This site poses a mixed chemical problem. Its helices present greasy side chains among acids and arginines, so a binder must cover nonpolar surface without burying charges unpaired. The target is a Tuber protein annotated as containing an NACHT-NTPase and P-loop NTPases N-terminal domain, and the binder is a nanobody. Nothing is measured in a lab: the structures and every outcome are computed predictions.

Target sequence: MPKQKPSSAKALYRAAASARFLAEDVRAALLICPQLPHVDEIIRGVDEIGGVLDGVLGGLRDGSEKEGLEREVVERCRRTLDAVVGVVDLFLEEEVEGY

Starting nanobody: QVQLQESGGGLVMTGGSLRLSCAVSGRALSRLLIAWFRQAPGKEREFVSGMLWSDGSTYSADSVKDRFTISRDKTKNTVYLQMNSLKPEDTAVYYCAAAYNLLGRIYVTDDRFYYWGQGTQVTVSS

Computed backbone of the complex, before any changes:
Amino acid sequence: MPKQKPSSAKALYRAAASARFLAEDVRAALLICPQLPHVDEIIRGVDEIGGVLDGVLGGLRDGSEKEGLEREVVERCRRTLDAVVGVVDLFLEEEVEGY
Amino acid sequence: QVQLQESGGGLVMTGGSLRLSCAVSGRALSRLLIAWFRQAPGKEREFVSGMLWSDGSTYSADSVKDRFTISRDKTKNTVYLQMNSLKPEDTAVYYCAAAYNLLGRIYVTDDRFYYWGQGTQVTVSS
């Protein structure tokens, strides 16, 4: 199957939507990790990322020539969310190994 | 930070068998839901079979549950899809995908999975 390049707006929209779901999943995990240091501050940061992604999703519906900038924003948001997952995993991994 | 790489696709005759592999690397592997999806030309990507890494429990779409088996090798961090009694309608690109299962829920739609492999083609000829 040849790799069809969807319009850059569609591909970016899917990436933003996927990142938005990750933000919700990470947020839910943080709520069940009360022993994680600074968890409230981390949750606030994840909520800010969710807001940024909501803005990107809204702007993509309006059609914008700023897709390059918005792509960089989405990628940065995802990398930050992946880093938060890594922090949560250090905590969760200790529980898994303890069993 | 999760990486997935599929292998094992190819051409096979109707009634034949094929085993797909998905090598998984990265963080929080024990918290992953790993799933196979497939996409035939002109169709939406559809769920095939999935597994919770932590306890090895599995679930499959009704259309394949009697013919396909998902399994894992924890020492190789690899998930397998054993496909038996293959039919022409199984022809598709097969994707390995992963999502964190932090809420104890099962996901079967592709927009819930954040990590994807590149896909491997399976062609079943008559």

Numbering runs sequentially along each chain, not by an antibody scheme. Swaps are always in the binder, and each design is compared with the template, the best design so far.

## Design 1: R31E

R31, in CDR1, rests against target L92 and hydrogen-bonds to its backbone. Benchmarked against the template, R31E ranks far lower for predicted binding. No reliable pose emerges. Glutamate cannot donate that hydrogen bond, and nearby target D89 probably repels it.

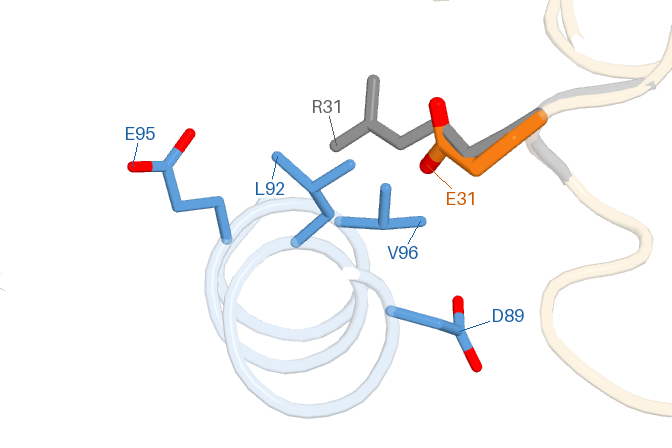
R31E laid onto the earlier pose near target D89 and L92, with the old side chain gray, the new one orange and target residues blue. Here and below, any dashes link polar atoms that lie close in one sampled model; some don't hold up in repeat predictions, and the text doesn't count them.

## Design 2: D111V

D111, in CDR3, lies against target F21. Should D111V be made, recognition is expected to deteriorate. The binder's placement becomes uncertain. Valine might seem to suit an aromatic neighbor, but aspartate may help shape the loop.

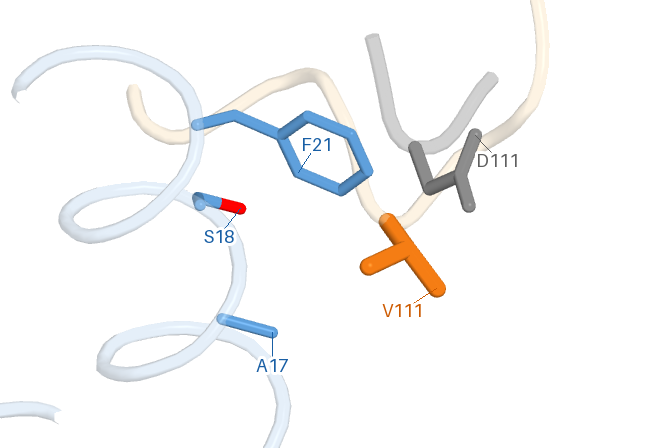
D111V beside target A17, S18 and F21.

## Design 3: L33A+Y114F

L33, in CDR1, has no lasting target contact. Y114, in CDR3, touches target S18 and L22, hydrogen-bonds to D25 and makes a backbone hydrogen bond with R78. The computed outcome is positive for binding, and L33A+Y114F becomes the template.

A33 stays off the target, while F114 sits against target A15, S18 and R78. Binder L102 gains a backbone hydrogen bond to target D25, and binder D110 and Y115 meet target R14 and R78, respectively. Losing the hydroxyl may let the ring settle differently, but this design cannot separate the swaps.

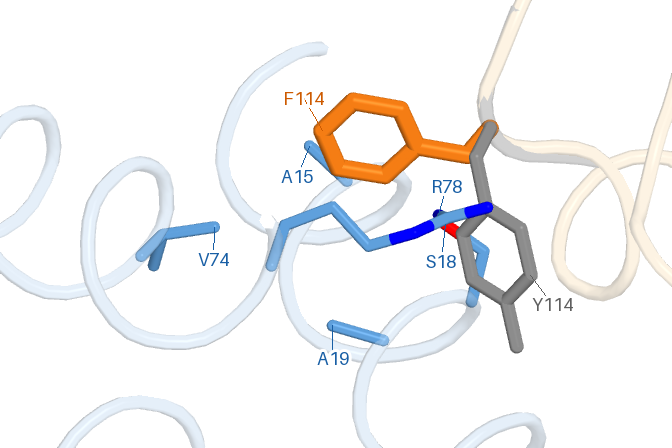
Y114F, with the old binder laid onto the new pose, near target A15, S18 and R78.

## Design 4: Y115L

Y115, in CDR3, leans on target R78 and hydrogen-bonds to D82. Predicted binding under Y115L is severely impaired. No dependable pose is found. Leucine lacks both a flat ring and a hydroxyl, and either could matter.

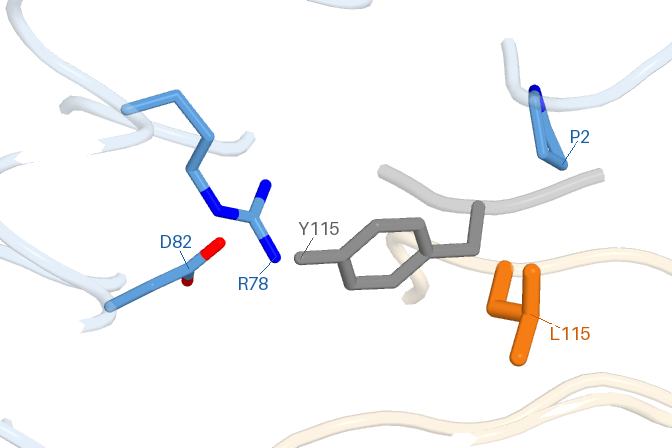
Y115L near target R78 and D82.

## Design 5: Y115K

The same tyrosine, spanning target R78 and D82, now becomes lysine. For Y115K, modelled binding deteriorates sharply. The pose is again unresolved. Lysine could pair with D82 but would bring positive charge beside R78, and like leucine it has no ring.

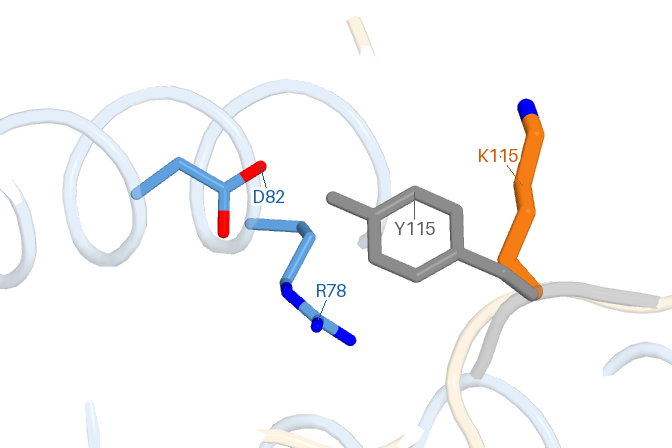
Y115K laid onto the earlier pose beside target R78 and D82.

## Design 6: L52K

L52, in CDR2, makes no consistent target contact. Against the template, L52K ranks far higher for predicted binding and is carried forward.

K52 makes none either, but the pose shifts. Binder Y100 now hydrogen-bonds to target D82, while binder L103 touches target D25 and binder Y107 hydrogen-bonds to it. The L102–D25, F114–A15 and Y115–R78 contacts (binder residue first) go. The effect seems indirect, and the contacts do not reveal its cause.

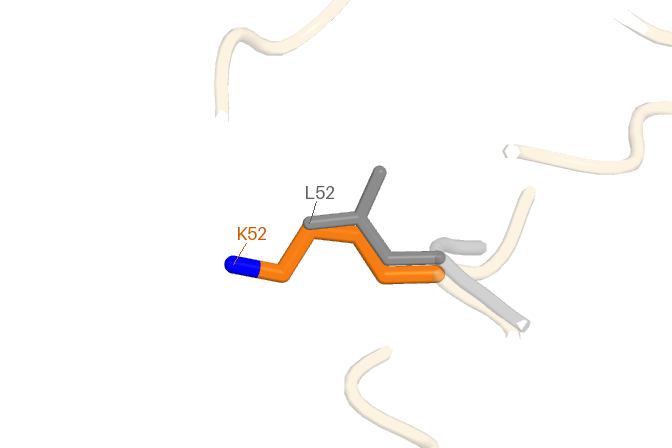
L52K, with no target residue close enough to be drawn.

## Design 7: F114A

F114 now nestles among target S18, A19, L22 and R78, with a backbone hydrogen bond to R78. With F114A, recognition is expected to deteriorate greatly. Alanine only grazes S18 and R78, and the pose shifts, losing the contacts that binder Y100, L103 and Y107 just gained. The ring's bulk probably holds CDR3 in place.

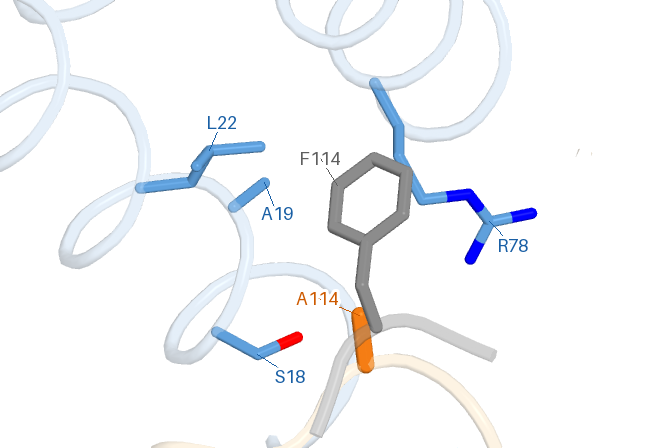
F114A among target S18, A19, L22 and R78.

## Design 8: F114Y

F114Y restores a hydroxyl to the ring lying among target S18, A19, L22 and R78. The computed outcome is negative for binding. Tyrosine contacts target A15, S18 and R78 and hydrogen-bonds to R78, but the pose shifts and binder Y100 loses its bond to target D82. This spot appears to prefer a nonpolar ring, which suggests Y114F contributed in design 3.

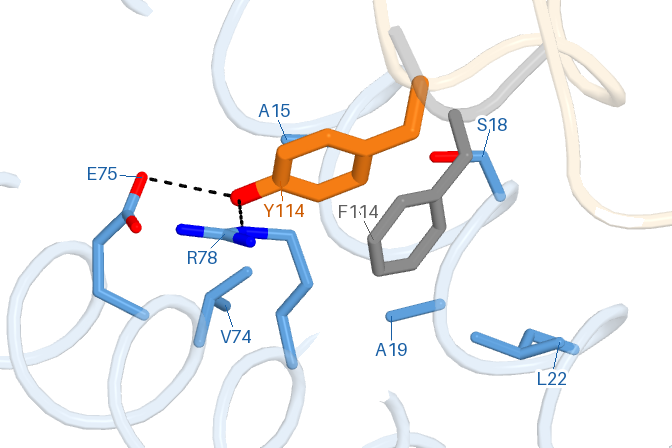
F114Y near target A15, S18, L22 and R78.

## Design 9: R31K+L102I

R31 touches target D89 and L92, forming a salt bridge with D89 and a hydrogen bond to the L92 backbone. L102, in CDR3, covers target V26, A29 and V85. Modelled binding under R31K+L102I is badly impaired.

In a different pose, K31 meets target I32 and I102 meets target A28 and A29. Lysine offers fewer hydrogen bonds than arginine, and isoleucine branches earlier than leucine; either could be responsible.

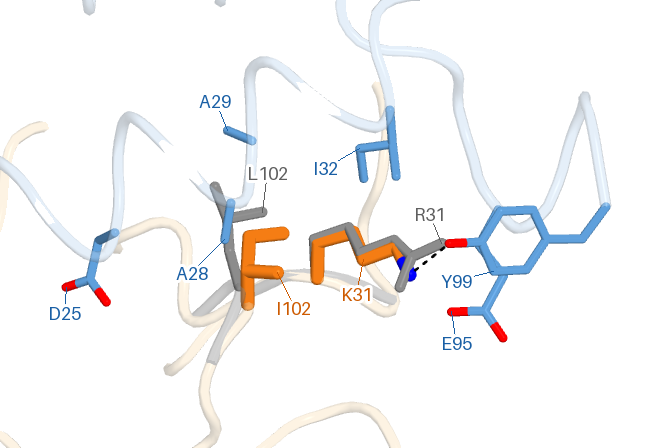
R31K+L102I, with the old binder laid onto the new pose, near target A28, A29 and I32.

## Design 10: R112V

R112, in CDR3, lies against target F21. For R112V, binding is predicted to deteriorate markedly. Valine still touches F21, but the pose shifts, and target D25 trades binder L103 and Y107 for L102. Arginine's long, flat-ended side chain may suit the ring better.

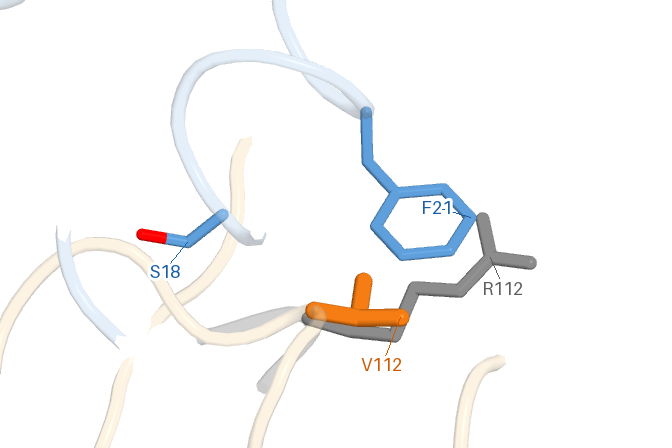
R112V beside target S18 and F21.

## Design 11: L103I

L103, in CDR3, contacts target D25, A28 and A29. Benchmarked against the template, L103I ranks about equally for predicted binding and is not kept. Isoleucine retains only D25, so close packing on the alanines seems dispensable.

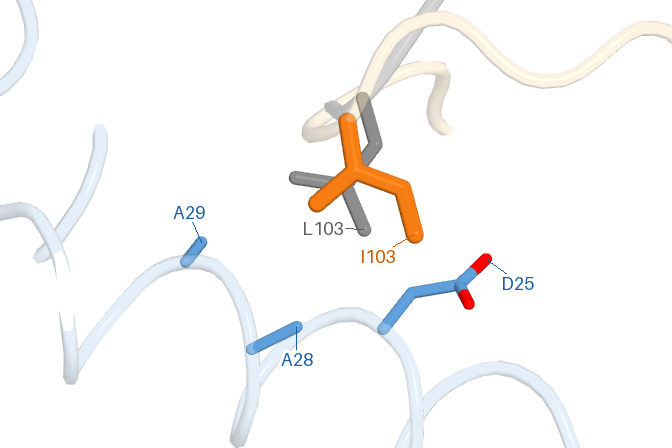
L103I near target D25, A28 and A29.

## Design 12: S54M+L103Y

S54, in CDR2, just brushes target E95, while L103 rests on target D25, A28 and A29. Should S54M+L103Y be made, recognition is expected to deteriorate steeply. The pose shifts, with M54 on target V96 and Y103 on target A28. Either larger side chain might displace the binder.

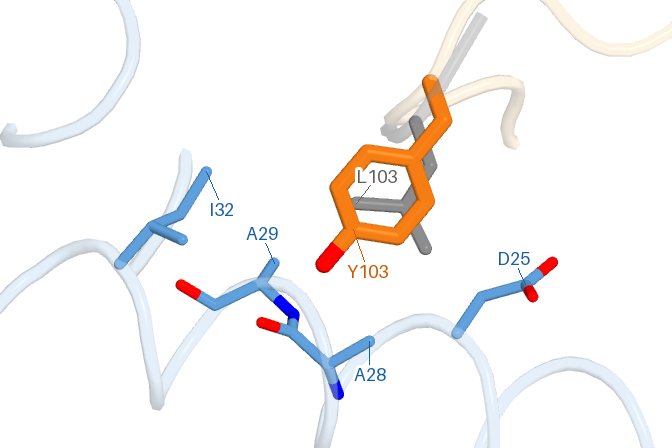
L103Y near target D25, A28, A29 and I32.

## Design 13: D110E+F114A

D110, in CDR3, touches target R14 and forms a salt bridge with it; F114 contacts target S18, A19, L22 and R78. The computed outcome for D110E+F114A is negative for binding.

E110 keeps the bridge, while A114 scarcely reaches the target and the same contacts vanish as in design 7. The missing ring probably explains the drop. F114A alone fares worse, so glutamate may compensate somewhat.

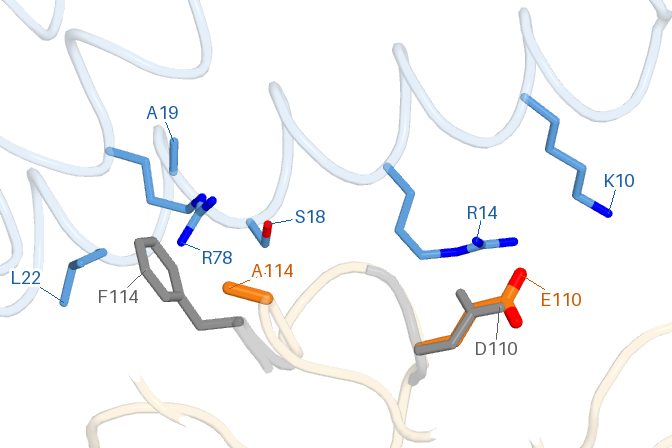
D110E+F114A near target R14, S18, L22 and R78.

## Design 14: A99E

A99, in CDR3, has no stable target contact. Predicted binding under A99E is improved, making this the template.

E99 forms a salt bridge with target R78, which binder Y115 touches again. Binder F114 exchanges target S18 and A19 for A15, and binder Y100 loses its bond to target D82. Pairing the arginine's charge likely outweighs the losses.

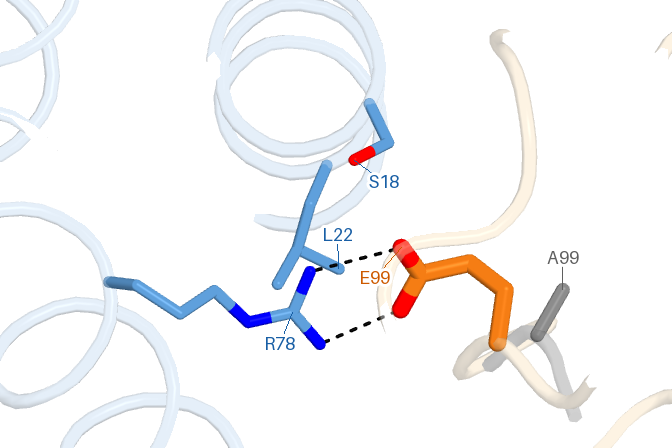
A99E near target S18, L22 and R78.

## Design 15: R31M+Y115K

R31 touches target D89 and L92, engaging D89 through a salt bridge and a backbone hydrogen bond. Y115 spans target R78 and D82. For R31M+Y115K, modelled binding deteriorates drastically. No credible pose appears. Methionine cannot form the bridge, but Y115K alone is already very damaging in design 5, so methionine's share is unknown.

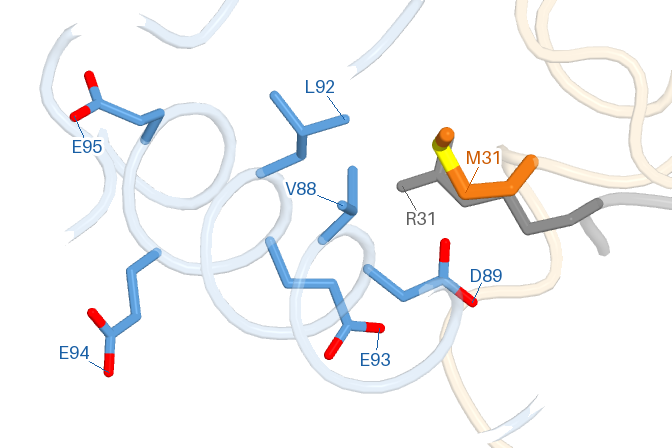
R31M near target D89 and L92.

## Design 16: R105Y

R105, in CDR3, forms a salt bridge with target D25. Against the template, R105Y ranks far lower for predicted binding. Tyrosine finds no lasting contact, and the bonds from binder Y107 to target D25 and binder E99 to target R78 also disappear. The charge pair probably steadies the whole loop.

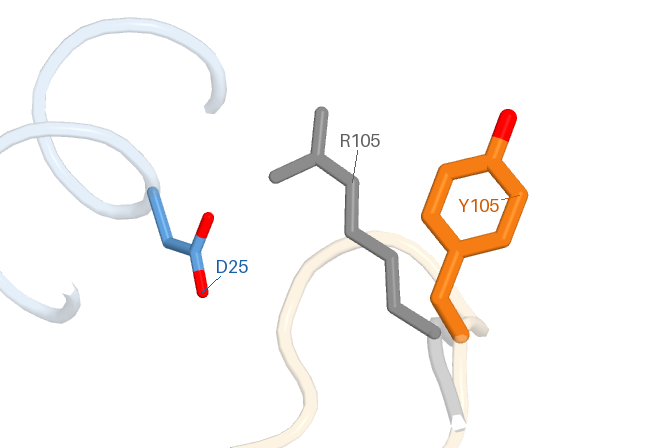
R105Y beside target D25.

## Design 17: A28T

Binder A28, in CDR1, skims target V85 and D89. With A28T, recognition is expected to continue essentially unaltered, and the template stays. Threonine rests on D89, while binder R31 loses its hydrogen bond to the D89 backbone. The two effects may cancel.

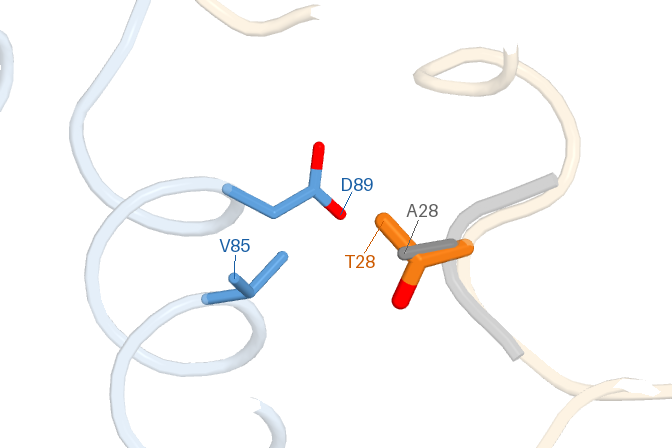
A28T near target V85 and D89.

## Design 18: F114S

F114 now lies against target A15 and R78. The computed outcome for F114S is negative for binding. Serine hydrogen-bonds to target S18 and R78, but the Y107–D25 bond and D110–R14 packing (binder residue first) are lost. As with tyrosine, added hydrogen bonds apparently cannot replace a well-seated nonpolar ring.

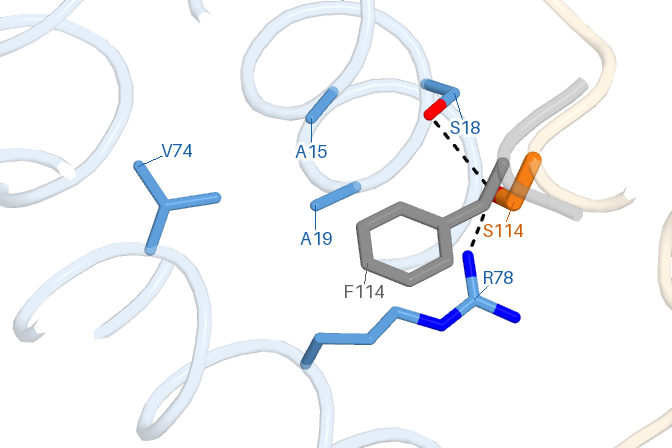
F114S near target A15, S18 and R78.

## What the predictions favor

The best design overall is design 14, carrying L33A+L52K+A99E+Y114F. It ranks far above the start for predicted binding, with a confidently modelled interface.

Final nanobody: QVQLQESGGGLVMTGGSLRLSCAVSGRALSRLAIAWFRQAPGKEREFVSGMKWSDGSTYSADSVKDRFTISRDKTKNTVYLQMNSLKPEDTAVYYCAAEYNLLGRIYVTDDRFFYWGQGTQVTVSS

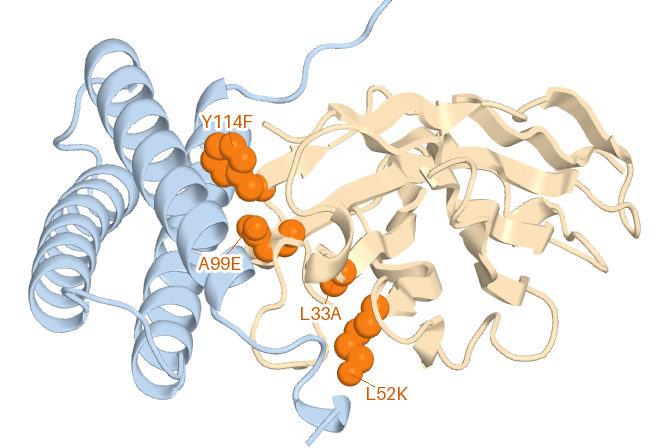
The final complex, with the target pale blue, the binder pale orange and side chains that differ from the start as orange spheres.

The predictions favor giving each target charge a partner: binder R31 for target D89, R105 for D25, E99 for R78, and an acid at 110 for R14. Around target R78, they favor two aromatics, phenylalanine at binder position 114 and tyrosine at 115, whose hydroxyl can reach target D82.

Binder Y100 and L102 cover the nonpolar patch of target L22, V26, A29 and V85, though neither is tested alone. Beside target F21, binder D111 and R112 are preferred to valine. Lysine is favored at binder position 52 despite making no steady contact, while 28 tolerates threonine and 103 isoleucine.

The predictions argue against an acid at 31, tyrosine at 105, small or hydroxyl-bearing side chains at 114, and losing the tyrosine at 115.